# A nanobody against a DUF4174 domain-containing protein

The target was a DUF4174 domain-containing protein from Ferruginibacter sp.

Target sequence: MNQMIFFSTMIVCLSGIVSSDTDKRQLLLFTQNKDTGLAEKQLAIWTEAQAEMQERDLTITVIAGNELLYKKYKVDSQTDFTVILLGKDGIEKLRTQNLLTANKLFALIDAMPMRRQEMRKKEKNQ

Starting nanobody, numbered sequentially along the chain: DVQLQASGGGSVQAGGSLRLSCVASQNISNLNFMGWYRQVPGSQRERVALIFQQSLLYAGSVEGRFTISRDNAKNSIYLQMNNLKPEDSAVYYCRAYAGGDYWGQGTQVTVSS

Every structure and outcome here was computed, and none came from an experiment.

## CDR2 and the neighbouring loops

We begin with the binder's Ile28 to Val and Leu57 to Ile, which together were beneficial for predicted binding. Position 28, in CDR1, made no lasting contact either way, and in CDR2, Ile57 rested against the target's Val62 just as leucine had. Elsewhere, the binder's Asn32 settled against the target's Thr47, and framework Arg47 gained a hydrogen bond to the target's Thr31. That suggested a subtle adjustment in fit, and this variant became the current lead.

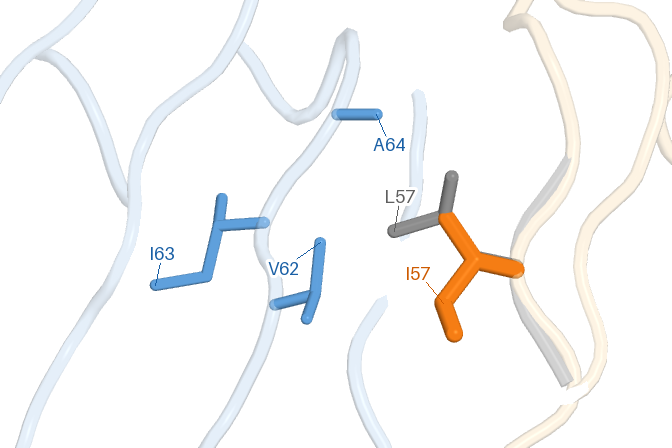
Leu57 to Ile near the target's Val62, Ile63 and Ala64, with the old side chain gray, the new one orange and target residues blue. In every panel, a dashed line is a polar contact in that particular model; some don't hold up in repeat predictions, and the text doesn't count them.

Consider next Leu50 to Pro in CDR2, with Tyr97 to Arg in CDR3. Relative to the current lead, predicted affinity was greatly lowered. Leu50 had only grazed the target's Leu43, while Tyr97 had lain against its Ala44 and hydrogen-bonded to its Glu48. The variant had no reliable binding pose, so its new contacts were unknown. Proline may have distorted the backbone, but either replacement could have been responsible.

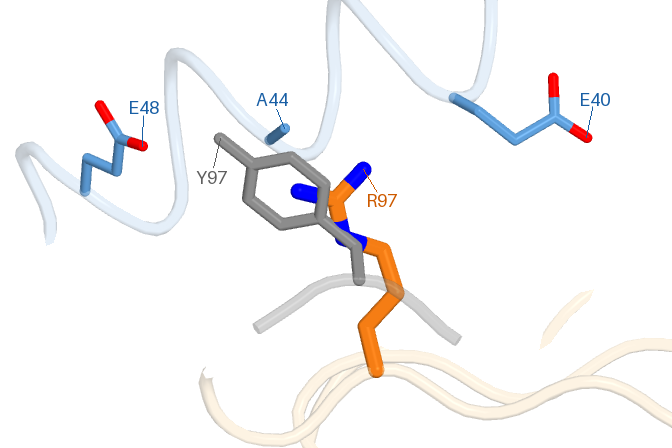
Tyr97 to Arg, with the target's Glu40, Ala44 and Glu48.

After Ser55 to Phe, alone in CDR2, modelled binding deteriorated sharply. Neither side chain kept a steady hold on the target, so the contacts did not explain the loss. Perhaps a bulky ring suited this part of the loop poorly.

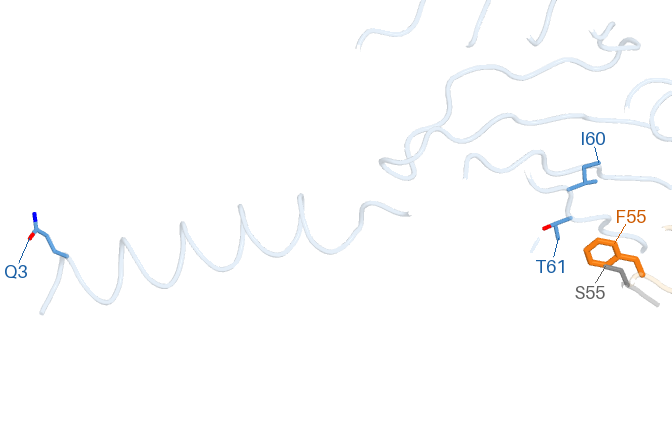
Ser55 to Phe, with the target's Gln3, Ile60 and Thr61.

Under Gln54 to Asp, Ser55 to Ile and Gly99 to Arg, computed affinity moved downward. Binder position 54 stayed out of contact, and Ile55 merely brushed the target's Ile60 and Val62. Arg99 put a positive charge near the target's Glu48, yet touched it as lightly as glycine had. The new side chains added little, though that alone did not account for the decline.

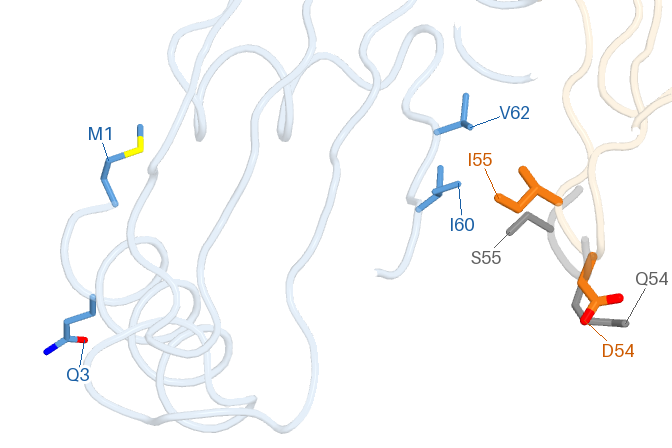
Ser55 to Ile and Gln54 to Asp, with the target's Met1, Gln3, Ile60 and Val62.

## Around the target's Glu40

The pair Asn32 to Thr and Arg95 to Asn was harmful to predicted binding. In CDR1, Thr32 preserved the contact with the target's Thr47. In CDR3, however, Arg95 had lain along the target's Glu40, formed a salt bridge with it and hydrogen-bonded to the backbone of the target's Thr36. Short, neutral asparagine did none of this, which seemed the likelier cause. The binder's Phe33 also slipped off the target's Ala44.

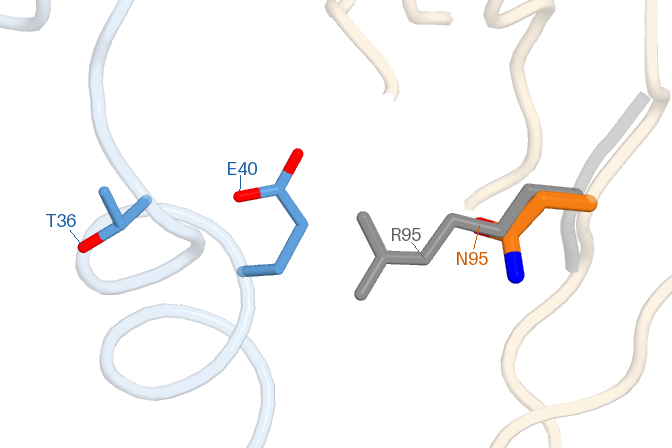
Arg95 to Asn, with the target's Thr36 and Glu40.

Now take Phe33 to Met, Arg95 to Val and Tyr97 to Asn. Predicted affinity fell far below that of the current lead, and no dependable pose emerged. Phe33, in CDR1, had covered the target's Glu40, Leu43 and Ala44, with Arg95 and Tyr97 engaging the same helix. Removing both rings and the positive charge at once probably left too little to position the binder.

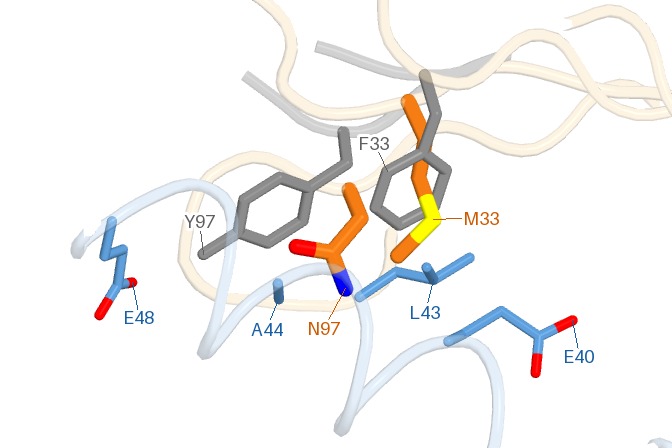
Phe33 to Met and Tyr97 to Asn, with the target's Glu40, Leu43, Ala44 and Glu48.

Following Phe33 to Leu, Leu50 to Ile and Tyr58 to Val, modelled binding deteriorated. Leu33 kept the target's Leu43 and Ala44 but missed Glu40, which Ile50 now leaned on, while Val58 skimmed the target's Asn33. The pose shifted, and the binder's Arg47 lost its hydrogen bonds to the target's Thr31 and Asn33. New contacts, including the binder's Ser55 against the target's Val62, apparently did not compensate.

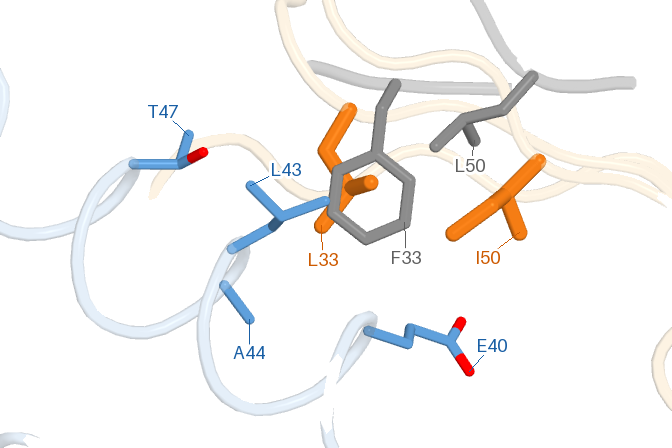
Phe33 to Leu and Leu50 to Ile, with the target's Glu40, Leu43, Ala44 and Thr47.

## CDR2 and the face of the helix

With Tyr58 to Asn alone, computed affinity hardly moved. Both side chains made only glancing contact with the target's Ala64, so this CDR2 position seemed not to need a ring. The binder's Ser61 gained a hydrogen bond to the target's Asn33 without evident benefit, and the current lead stayed in place.

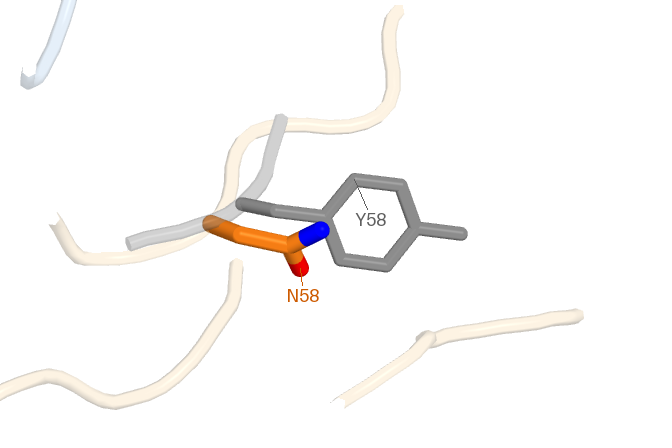
Tyr58 to Asn, with no target residue close enough to be drawn.

Together, Phe52 to Leu, Gln54 to Phe and Arg95 to His were detrimental to predicted binding. Phe52, in CDR2, had spanned the target's helix at Leu43 and its strand at Ile60, whereas leucine only grazed Leu43 and Thr47. Phe54 scarcely reached the target's Gln50, and His95 let go of its Glu40. The binder gained hydrogen bonds to the target's Thr47 and Gln50, but these seemed a poor exchange for hydrophobic packing and a salt bridge.

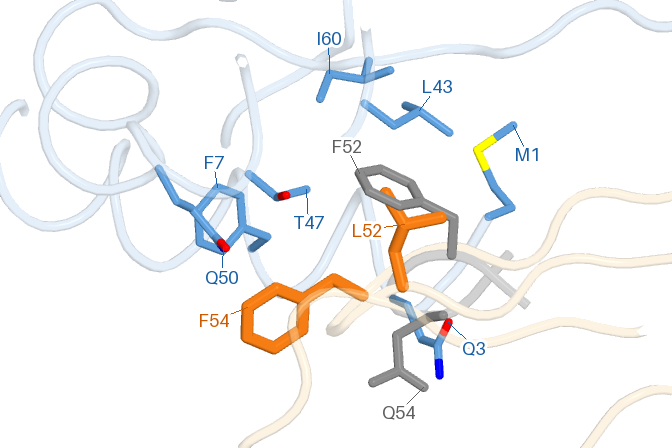
Phe52 to Leu and Gln54 to Phe, with target residues including Leu43, Thr47, Gln50 and Ile60.

Consider two conservative replacements, Phe33 to Trp and Arg95 to Lys. Expected affinity was lowered. The pose shifted, and the larger ring held only the target's Glu40, giving up Leu43 and Ala44. Lysine kept the positive charge but made just faint contact with that glutamate. Shape, then, may have mattered here as well as chemical class.

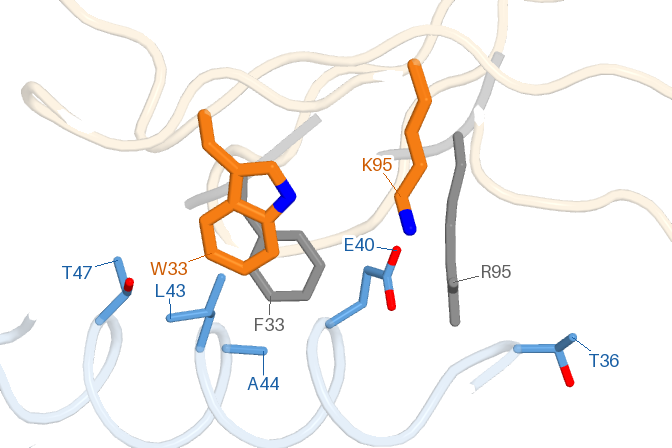
Phe33 to Trp and Arg95 to Lys, with the target's Thr36, Glu40, Leu43, Ala44 and Thr47.

## The target's strand and CDR1

After Met34 to Val, Ser55 to Asn and Ala98 to Lys, predicted binding improved. Binder positions 34 and 98, in CDR1 and CDR3, had no stable contact before or after. Asn55, unlike serine, hydrogen-bonded to the backbone of the target's Ile60 and Val62 and nestled against Val62. An amide can both donate and accept hydrogen bonds, which suits an exposed strand edge. That was a plausible source of the gain, although it was never tested alone. All three replacements entered the current lead.

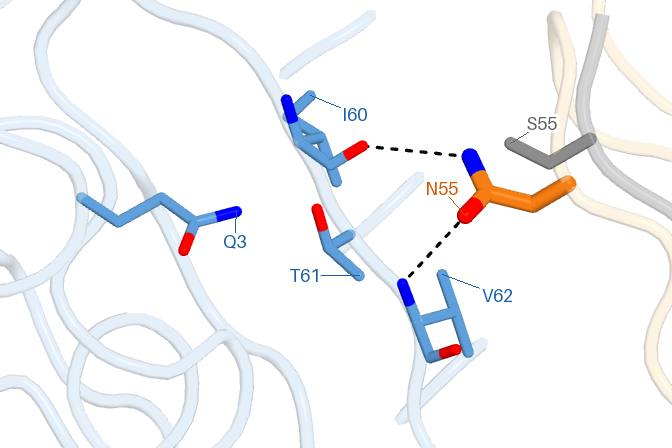
Ser55 to Asn, with the target's Gln3, Ile60, Thr61 and Val62.

Under Phe33 to Leu and Tyr97 to Trp, modelled affinity declined. Leu33 lost the target's Ala44, and Trp97 kept Ala44 but gave up tyrosine's packing and hydrogen bond with the target's Glu48. Across the interface, Asn55 lost its bonds to the strand backbone, while framework Arg45 gained a backbone bond to the target's Asp35. Changing the fit on the helix had apparently disturbed the strand contact too.

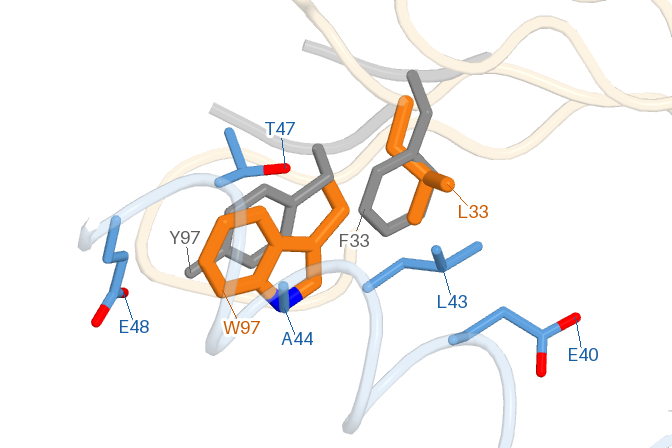
Phe33 to Leu and Tyr97 to Trp, with the target's Glu40, Leu43, Ala44, Thr47 and Glu48.

On its own, Asn32 to Gly was beneficial for predicted binding. Asparagine had pressed against the target's Thr47, which glycine only brushed. The binder's Leu50 now packed against the target's Leu43, although Arg47 lost its backbone bond to the target's Asn33. Removing the side chain may have given CDR1 room or flexibility to seat the binder better. This variant became the current lead.

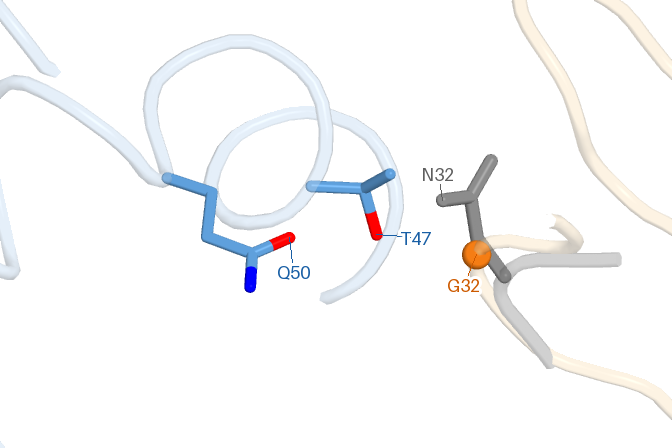
Asn32 to Gly, with the target's Thr47 and Gln50.

## Positions 97 and 52 along the helix

Now consider Tyr97 to Glu with Gly99 to Asn. Predicted affinity was neither appreciably raised nor lowered. Tyr97 had covered the target's Ala44, Thr47 and Glu48, with a hydrogen bond to the last, whereas glutamate kept only Ala44. Asn99 made no lasting contact, and the binder's Phe33 lost Ala44. The contacts did not explain this tolerance, but tyrosine was evidently not indispensable. The current lead was retained.

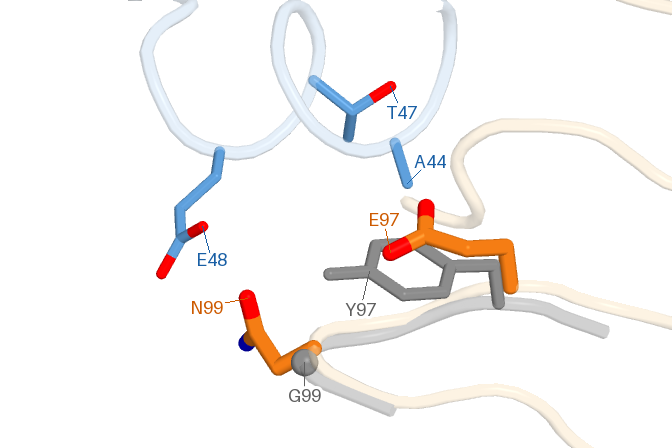
Tyr97 to Glu and Gly99 to Asn, with the target's Ala44, Thr47 and Glu48.

After Leu50 to Phe and Phe52 to Gly, computed binding deteriorated severely. Phe50 met the target's Glu40 and Leu43 as leucine had, but Gly52 left nothing to span its Leu43 and Ile60. The pose shifted, the binder's Phe33 came away from Leu43 and Ala44, and the framework found new contacts with the target's Asn33 and Lys34. A ring at position 50 seemed to be no substitute for one at 52.

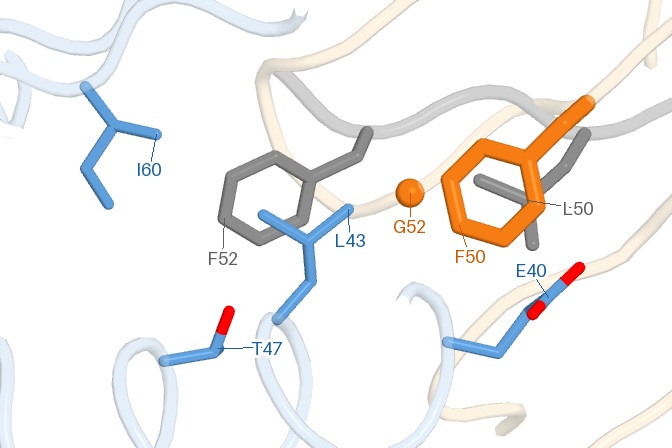
Leu50 to Phe and Phe52 to Gly, with the target's Glu40, Leu43, Thr47 and Ile60.

Under Phe52 to Ile and Tyr97 to Asp, predicted affinity dropped steeply. Ile52 sat against the target's Leu43 and Thr47 but missed Ile60, and Asp97 only skimmed Ala44 and Thr47. As the pose shifted, the binder's Leu50 left Leu43, and Asn55 lost its bond to the target's Val62. Since glutamate had been tolerated at 97, negative charge alone was an unlikely cause. Aspartate's shorter reach or the missing ring at 52 fitted better.

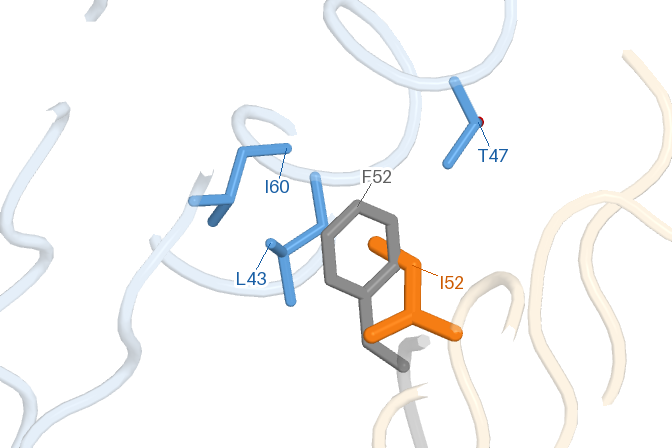
Phe52 to Ile, with the target's Leu43, Thr47 and Ile60.

The pair Arg95 to Ile and Tyr97 to Ser was very harmful to predicted binding. Arg95 had lain against the target's Glu40, which isoleucine failed to hold, and Ser97 kept only a light touch on its Ala44. The binder's Leu50 also lost the target's Leu43. Shortening both CDR3 side chains probably left the helix poorly supported.

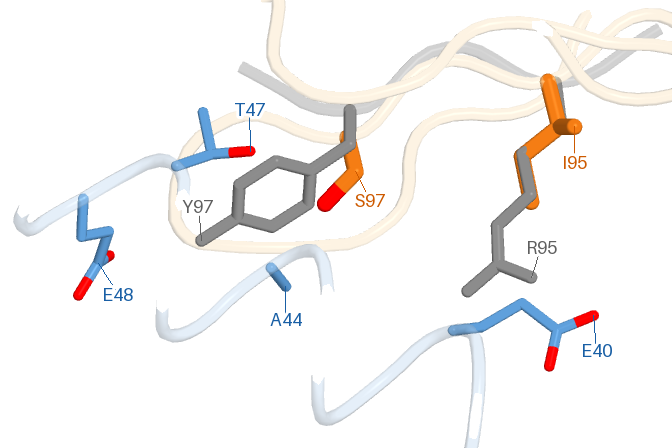
Tyr97 to Ser and Arg95 to Ile, with the target's Glu40, Ala44, Thr47 and Glu48.

## What this target wants from a binder

The best design overall carried Ile28 to Val, Asn32 to Gly, Met34 to Val, Ser55 to Asn, Leu57 to Ile and Ala98 to Lys. It was predicted to bind far better than the starting nanobody, with a confidently modelled interface.

Final sequence: DVQLQASGGGSVQAGGSLRLSCVASQNVSNLGFVGWYRQVPGSQRERVALIFQQNLIYAGSVEGRFTISRDNAKNSIYLQMNNLKPEDSAVYYCRAYKGGDYWGQGTQVTVSS

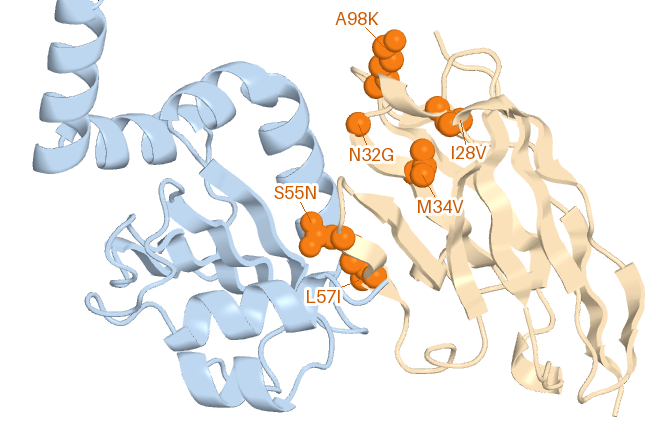
The whole final complex, with the target pale blue, the binder pale orange and side chains that differ from the start as orange spheres.

On the target's helix, the predictions favored phenylalanine at binder position 33, over Glu40, Leu43 and Ala44, and at 52, between Leu43 and Ile60, with Leu50 alongside. They favored arginine at 95 against the target's Glu40, which also took a salt bridge from framework Arg47 and a hydrogen bond from framework Tyr37. Every variant that replaced Phe33, Phe52 or Arg95 fared worse, though each carried other replacements too.

Along the target's strand, the predictions favored an amide at binder position 55 to meet the backbone, and an aliphatic side chain at 57 against Val62. Glycine was preferred to asparagine at binder position 32, while 58 tolerated losing its ring. Tyr97 covered the helix as far as the target's Glu48, although one variant with glutamate there held level.

The predictions argued against a bulky ring at 55, against giving up the ring at 52, and against stripping the long side chains from 95 and 97 together. Overall, they favored keeping the core on the helix intact and adjusting the loops around it.